# Editing an antibody against an ArnR1-like winged helix domain

The starting design is an antibody Fv, made of heavy (HC) and light (LC) variable domains. Its target is an ArnR1-like winged helix-turn-helix domain-containing protein from the Asgard group.

Target sequence: MLEKEKVIIDVLDIFVSARRGLAFSDIMFQLNDIYQSRGAMMEKSLLEDIMNDLTMQGHLNKFKVGTVDTWKITEEGEDYFYSM

Starting design: VH: EVQLQESGPSLVKPSQTLSLTCSVTGDSVTTHAWSWIRKFPGNKLEYMGYINSFGSTNYHPSLKSRISITRDTSKNQYYLQLNSVTTEDTATYYCARFIYKYWGQGTSVTVSS VL: DIVLTQSPATLSVTPGDSVSLSCRASQSVRRLLHWYQQKSHESPRLLIKYANRLLSGIPSRFSGSGSGTDFTLSINSVETEDFGMYFCQQFDNGRSTFGGGTKLEIK

Here is the predicted structure of the unmutated complex.
């Protein structure tokens, strides 16, 4: 079972490490790679909730690349990650 | 335009509990980590602890037995309680948002009989 | 806990001098080291975050360098408004510590 706070840390780590825009499928793929090796499965609805919360909090910036929803870490999001 | 302001008593007796309030405007206490920091006579700064956006707290180990940081999201405030104070707790107390670009003006607290 | 040791404790200079303030960490903090200025009767002011990122509105005569355990704050051509206390700060694993400070004073 995945704790929301732990998943948020892993999501922020992915964005800080990438330093570029990522689509939902990019994040889902990387999280599944991490959690399947630990015998767990990433739920789409949980990741959607987390991505929305982080965007509303100003830690991610959401935009479109073509028709694809894309997110990138903000300066406040990076600061938040390192505060955890 | 983020602003923080400390409030509370300026004098507390030894063995009592120090209670301080940080009022936040221009931002929400639910969206960042919010800290208490104090400056002792002699210009030494001490990180005391924070409350993060999830309501989870982290405390300096030397204070862990005596400190509590809480928040009230409806008032957009967060609080410090420091139990069993001694004269060594005399300091200027600051609230600050991590990373500490935004600080309150500080409130001077004296612990004295 | 990670100890931050600042040196010198006091630095006496004439305006126009260039100075360097040292901060050493007891173990690696990577680049998670931040610098503050505090003048009398004021709240601390963040100058530099993540070792070398100068905050907007801070004069370009301030700069930071270092990583791991050894960090430096440099002030090129000190101005009279720069006198005061300087603190380094790290945040690691949910815990933060401040250095003991360096007092920059007029000679």
């Amino acid at each position: 079972m995945l704790e929301k706070e732990k998943v948020i840390i892993d999501v922020l780590d992915i964005f800080v490490s990438a330093r570029r825009g990522l689509a939902f499928s990019d994040i889902m793929f990387q999280l599944n790679d991490i959690y399947q090796s630990r015998g767990a499965m990433m739920e789409k609805s949980l990741l959607e909730d987390i991505m929305n919360d982080l965007t509303m909090q100003g830690h991610l910036n959401k935009f479109k690349v073509g028709t694809v929803d894309t997110w990138k870490i903000t300066e406040e999001g990076e600061d938040y990650f390192y505060s955890m | 335009e983020v602003q923080l302001q400390e409030s509370g008593p300026s004098l507390v007796k030894p063995s009592q509990t120090l209670s301080l309030t940080c009022s936040v405007t221009g931002d929400s206490v639910t969206t960042h980590a919010w800290s208490w920091i104090r400056k002792f006579p002699g210009n030494k700064l001490e990180y005391m602890g924070y409350i993060n956006s999830f309501g989870s707290t982290n405390y300096h180990p030397s204070l862990k037995s005596r400190i509590s940081i809480t928040r009230d999201t409806s008032k957009n405030q967060y609080y410090l309680q420091l139990n069993s104070v001694t004269t060594e707790d005399t300091a200027t107390y600051y609230c600050a948002r991590f990373i500490y670009k935004y600080w309150g003006q500080g409130t001077s607290v004296t612990v004295s009989s | 806990d990670i100890v931050l040791t600042q040196s010198p404790a006091t630095l006496s200079v004439t305006p126009g001098d260039s100075v360097s303030l040292s901060c050493r960490a007891s173990q690696s903090v990577r680049r998670l080291l931040h610098w503050y200025q505090q003048k009398s009767h004021e709240s601390p002011r963040l100058l530099i975050k993540y070792a070398n990122r100068l905050l907007s509105g801070i004069p370009s005569r301030f700069s930071g360098s270092g990583s791991g355990t050894d960090f430096t704050l440099s002030i090129n051509s000190v101005e009279t408004e720069d006198f005061g206390m300087y603190f380094c700060q790290q945040f690691d694993n949910g815990r933060s510590t401040f250095g003991g400070g360096t007092k920059l004073e007029i000679k």

Numbering runs sequentially along each chain rather than by an antibody scheme. Binder residues carry HC or LC; all others belong to the target. Every structure and outcome here is computed, and none has been tested experimentally.

The Fv sits mainly on the target's C-terminal helix. HC Ser53 hydrogen-bonds to Tyr80, HC Phe98 rests on Ser83, and LC Leu32, Tyr50 and Phe91 gather around Tyr82. HC Arg97, LC Lys49 and LC Arg53 form salt bridges along an acidic stretch from Glu75 to Asp79. Farther out, HC Thr31 meets Gln57, and HC Phe54 lies against Glu5 and Ile8.

Each mutant is built on, and compared with, the best design so far, called the reference.

## The C-terminal helix and the Gln57 edge

With HC Y50V/F98D and LC G94R, does the binder attach better in the model?

Prediction: Yes, far better, and this mutant becomes the reference. LC Arg94 packs on Phe81 and hydrogen-bonds to its backbone, where glycine only grazed Ser83. HC Val50 gives up the tyrosine's bond to the Ser83 backbone, and HC Asp98 lies against Asp79 instead of Ser83. HC Ala33 now meets Tyr80 and Ser83. Removing two bulky rings may let the helix settle closer, though this mutant cannot apportion the credit.

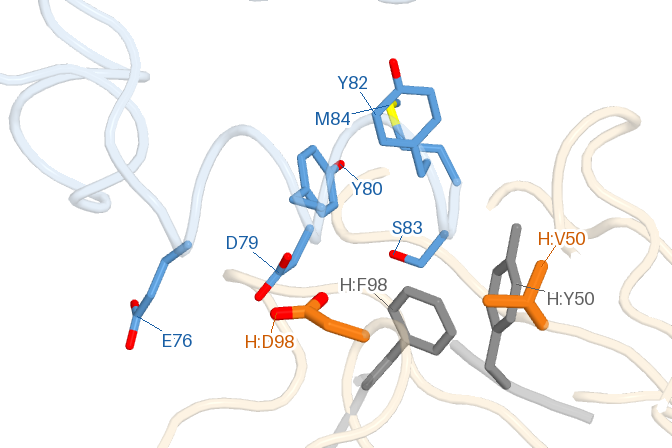
HC F98D and Y50V near target Asp79, Tyr80 and Ser83, with old side chains gray, new ones orange and target residues blue. Dashes in these pictures mark polar contacts in a single prediction; the description keeps to bonds found in a majority of the models.

Does HC T30S strengthen or weaken the modelled complex?

Prediction: It does neither, so the reference stays. Threonine and serine both just brush Gln57 from CDR-H1, so the lost methyl group probably contributes little.

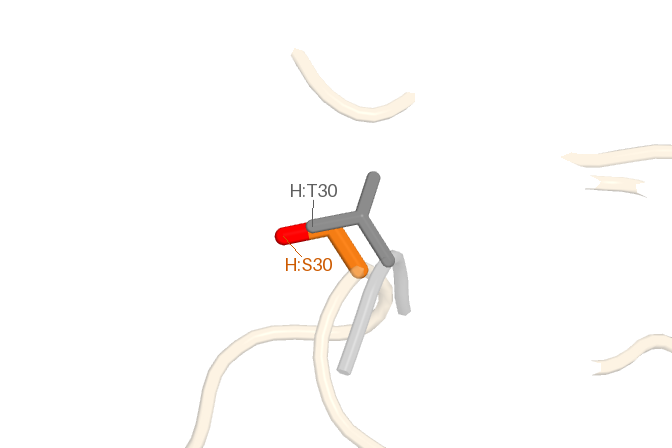
HC T30S, with no target residue near enough to draw.

Does HC D98M leave predicted binding better or worse?

Prediction: Worse. Methionine spreads over Glu76, Asp79 and Tyr80, but HC Ile99 loses Ser83 and HC Phe54 loses Glu5. A longer side chain in this part of CDR-H3 may gain contacts at its neighbours' expense.

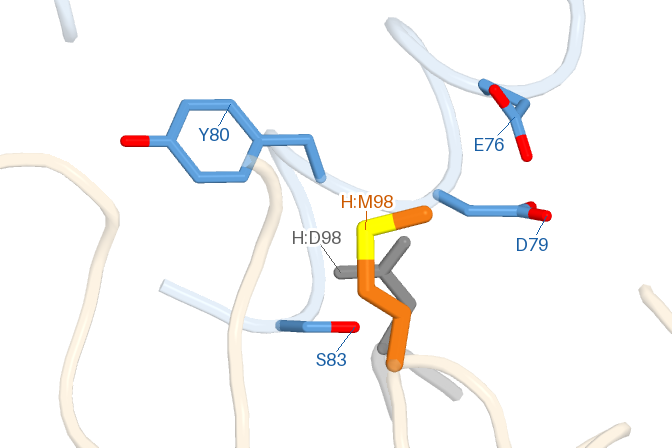
HC D98M among target Glu76, Asp79, Tyr80 and Ser83.

## CDR-H2 and CDR-H1, from Glu5 to His59

Should we expect HC N52D to boost binding?

Prediction: No, expect a steep decline. HC Asn52 hydrogen-bonds to Glu5, whereas aspartate ends up against Thr55 and Met56 in a different pose. Replacing an amide donor with a negative charge probably turns attraction to Glu5 into repulsion.

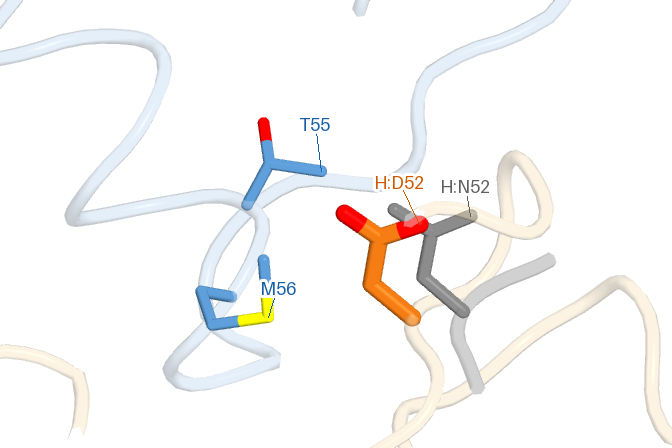
HC N52D with target Thr55 and Met56, the old binder laid onto the new pose.

Does HC T31I give better predicted affinity than the reference has?

Prediction: Yes, better affinity, and the edit is carried forward. Isoleucine still packs on Gln57, although the backbone hydrogen bond to His59 disappears. Its larger nonpolar surface may cover the glutamine more fully.

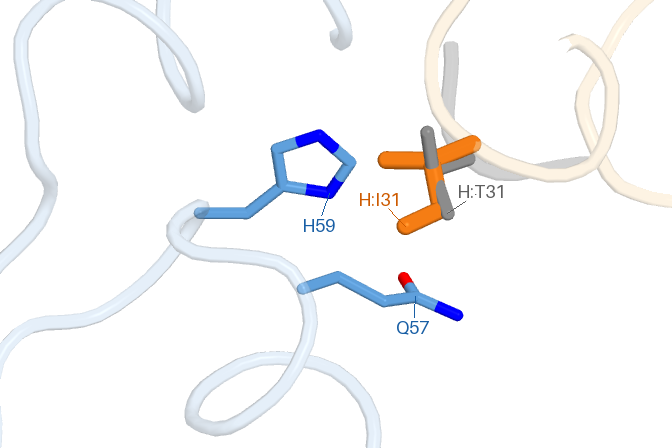
HC T31I beside target Gln57 and His59.

Does the modelled binder attach better after HC I31T/A33H/S53M?

Prediction: No, far less well. HC Thr31 regains the His59 bond but loses the Gln57 packing. HC His33 reaches Met84 as well as Tyr80 and Ser83, while HC Met53 packs on Gln57 and Tyr80 without serine's hydrogen bond to the tyrosine. Undoing the isoleucine probably costs something, and the two larger side chains may crowd Tyr80.

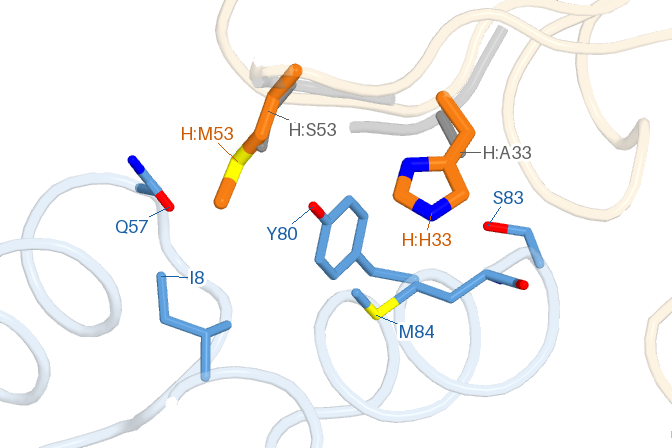
HC A33H and S53M around target Gln57, Tyr80, Ser83 and Met84.

Is the computed complex stronger or weaker with HC N52D and LC R94G?

Prediction: Much weaker. The pose shifts, and neither new residue keeps a steady contact, so their links to Glu5, Met84 and Phe81 vanish. Because HC N52D is already very damaging alone, the arginine's own worth remains unknown.

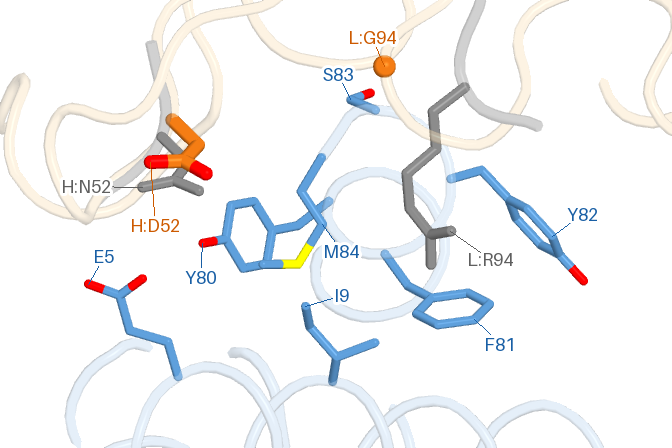
LC R94G and HC N52D with target Glu5, Phe81 and Met84.

Is binding predicted to be better or worse with HC H32Y/F54L?

Prediction: Better, making this the new reference. HC Tyr32 packs on His59 and Glu76, which histidine only skimmed. HC Leu54 keeps Glu5 and Ile8 but releases Met84. Nearby, HC Asn52 gains Tyr80, HC Ser53 adds a backbone bond to it, and HC Asn58 bonds to the Met84 backbone. The smaller leucine may let CDR-H2 seat more closely.

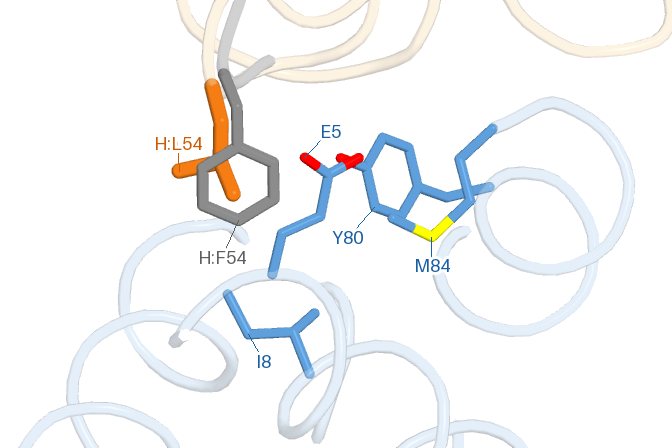
HC F54L near target Glu5, Ile8, Tyr80 and Met84.

## The His59 and Glu76 patch, and CDR-H3

Is HC Y32H likely to boost binding?

Prediction: No, expect little change, and tyrosine stays. Histidine trades packing on His59 and Glu76 for a hydrogen bond to His59. Since either ring serves, the previous gain probably comes mostly from HC F54L.

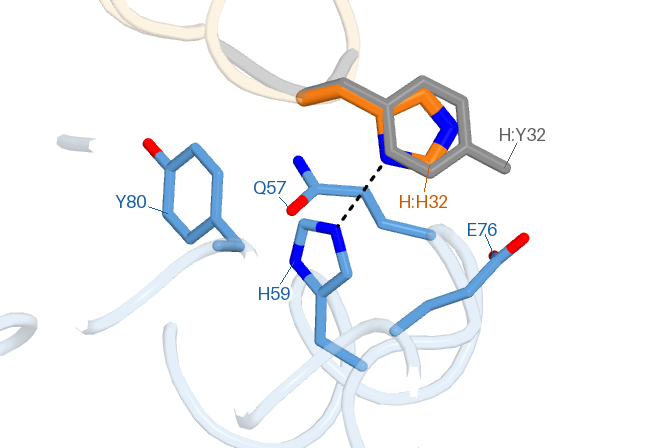
HC Y32H near target Gln57, His59 and Glu76.

Does HC Y32H/D98S/I99P improve the predicted affinity?

Prediction: No, affinity is poorer. HC His32 packs on and bonds to Glu76. HC Ser98 leaves Asp79 and scarcely reaches Ser83, while HC Pro99 lies on Asp79 in place of isoleucine's contact with Ser83. With the histidine neutral alone, suspicion falls on the CDR-H3 pair, perhaps because proline constrains the loop.

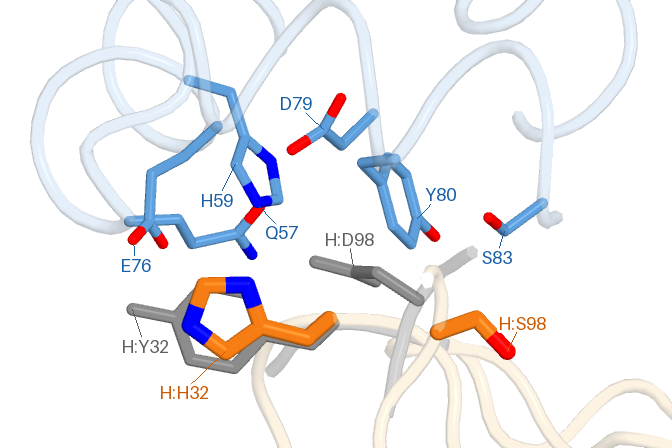
HC Y32H and D98S with target His59, Glu76, Asp79 and Ser83.

After HC D98Y/I99T and LC R94G, does the binder attach better in the model?

Prediction: No, much less well. The Fv adopts another pose, with HC Tyr98 on Met56 and Gln57, HC Thr99 on Gly58 and Glu76, and LC Gly94 just grazing Met56. The original holds on Asp79, Ser83 and Phe81 are gone from these positions, but no single edit can be blamed.

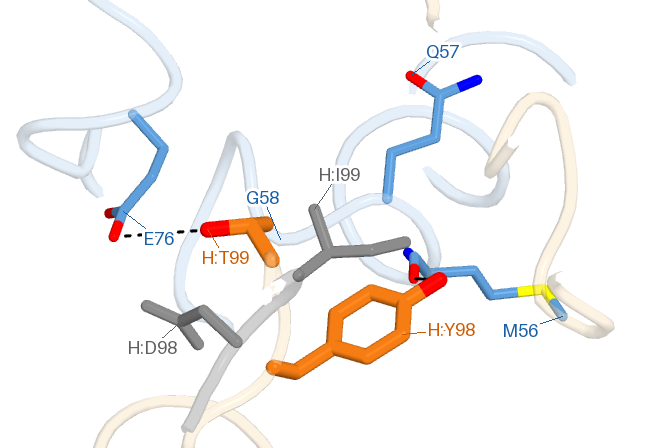
HC D98Y and I99T with target Met56, Gln57, Gly58 and Glu76, the old binder laid onto the new pose.

## The loops around Tyr80

Does HC S53H strengthen or weaken the predicted complex?

Prediction: It weakens it. Histidine keeps serine's bonds to Tyr80 and also reaches Ile8. However, HC Leu54 loses Ile8, HC Asn58 loses its Met84 bond, and LC Arg94 stops packing on Phe81. The ring seems to displace its neighbours.

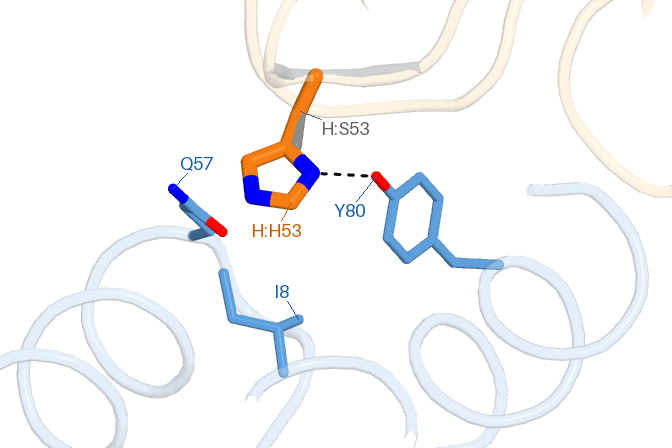
HC S53H among target Ile8, Gln57 and Tyr80.

Does HC Y32H/S56H leave modelled binding better or worse?

Prediction: Neither; it looks about equal, and the reference stands. HC His32 again bonds to His59. HC His56 preserves serine's hydrogen bond to Glu5 and adds packing there, so this position appears to have room for a larger polar residue.

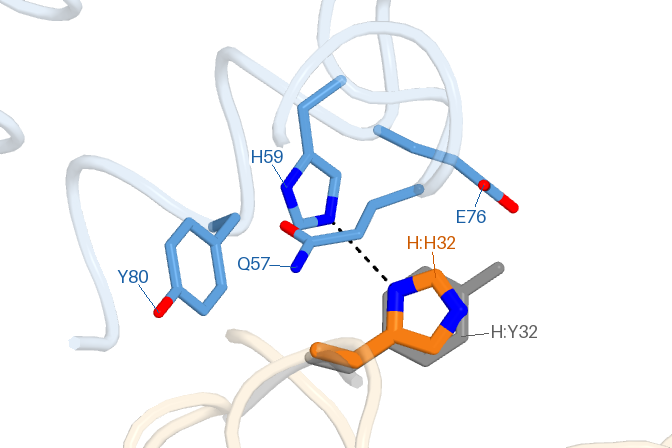
HC Y32H with target Gln57, His59, Glu76 and Tyr80.

Should we expect a boost from HC N52Y?

Prediction: No, expect a decline. Tyrosine keeps the Met84 contact but loses asparagine's Glu5 bond and Tyr80 packing. HC Ser53 and Asn58 also lose hydrogen bonds. Together with the aspartate result, this suggests a need for a compact, uncharged donor.

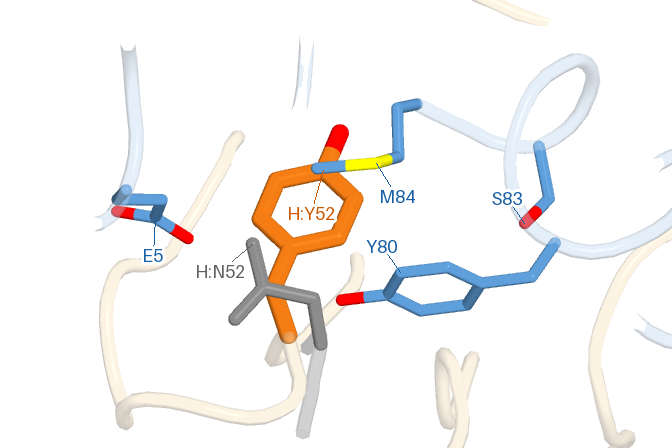
HC N52Y near target Glu5, Tyr80 and Met84.

Is predicted affinity better with HC Y32S?

Prediction: No, it is poorer. Serine leaves His59 and Glu76 and only brushes Tyr80, while HC Arg97 loses its salt bridge to Glu76. Serine is probably too short for a space that tyrosine or histidine can span.

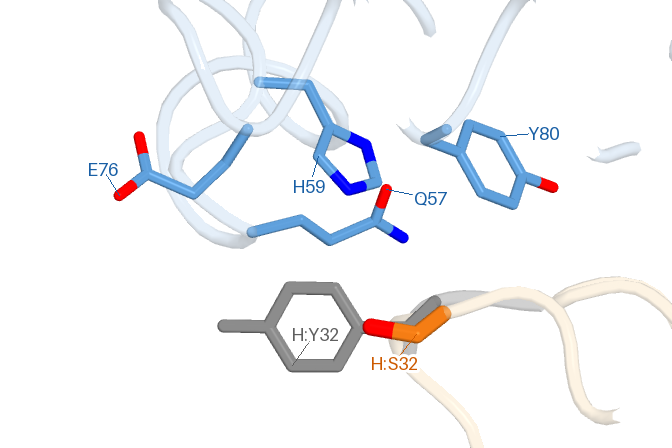
HC Y32S with target His59, Glu76 and Tyr80.

Does the modelled binder attach better after HC S53R?

Prediction: No, far less well. No reliable pose emerges, so contacts cannot explain the result. Arginine plausibly cannot fit where serine nestles against Tyr80, consistent with the poorer histidine and methionine mutants.

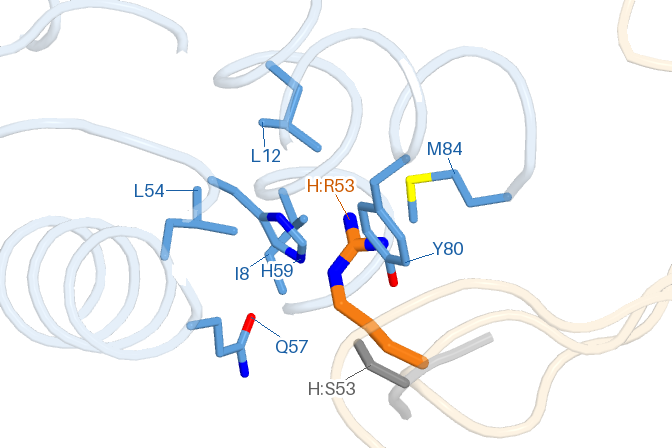
HC S53R laid onto the earlier design's pose, near target Ile8, Gln57 and Tyr80.

Does HC D98F strengthen or weaken the computed complex?

Prediction: It weakens it greatly. Phenylalanine packs on Tyr82 and Ser83 instead of Asp79. HC Ala33 loses Ser83, and HC Asn52 and Asn58 lose Met84, as though the ring wedges the helix away. This reversal suggests that HC F98D supplies part of the first mutant's gain.

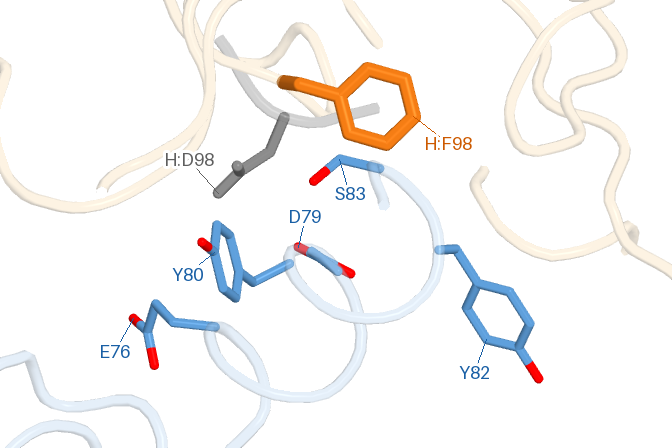
HC D98F among target Asp79, Tyr80, Tyr82 and Ser83.

## What this target wants

The best design carries HC T31I/H32Y/Y50V/F54L/F98D and LC G94R. It is predicted to bind far better than the start, with a confidently modelled interface.

Final design: VH: EVQLQESGPSLVKPSQTLSLTCSVTGDSVTIYAWSWIRKFPGNKLEYMGVINSLGSTNYHPSLKSRISITRDTSKNQYYLQLNSVTTEDTATYYCARDIYKYWGQGTSVTVSS VL: DIVLTQSPATLSVTPGDSVSLSCRASQSVRRLLHWYQQKSHESPRLLIKYANRLLSGIPSRFSGSGSGTDFTLSINSVETEDFGMYFCQQFDNRRSTFGGGTKLEIK

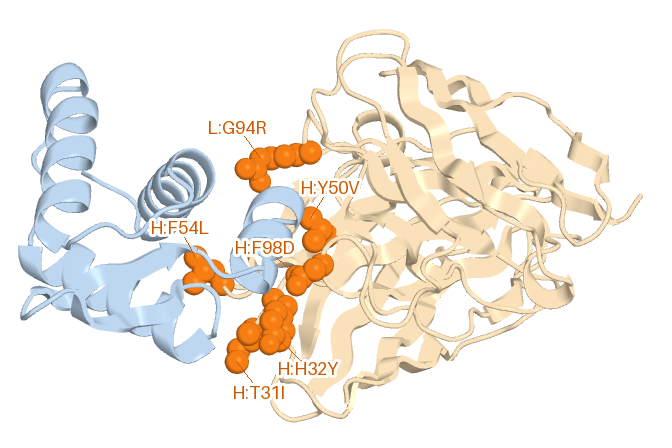
The final complex, target pale blue and binder pale orange, with side chains that differ from the start as orange spheres.

The predictions favor a close fit around Tyr80 and the chain end at Ser83 and Met84. That means serine at HC 53, the compact donor asparagine at HC 52 facing Glu5, and probably a small HC 33. Aspartate does best among the residues tried at HC 98. Its modest size may help, but with Asp79 beside it, the contacts do not fully explain the preference.

Around this centre, the predictions favor isoleucine at HC 31 on Gln57, tyrosine or histidine at HC 32 near His59 and Glu76, and probably leucine at HC 54 on Glu5 and Ile8. HC 30 and 56 tolerate the polar swaps tried. The best design also keeps light-chain packing on Tyr82 and salt bridges from HC Arg97, LC Lys49 and LC Arg53 to Glu76, Asp79 and Glu78 respectively. These, like HC Val50, HC Ile99 and LC Arg94, are never tested singly.

The models argue against a negative charge at HC 52, a short side chain at HC 32, and bulk at HC 52, 53 or 98, where a larger residue tends to cost its neighbours their contacts.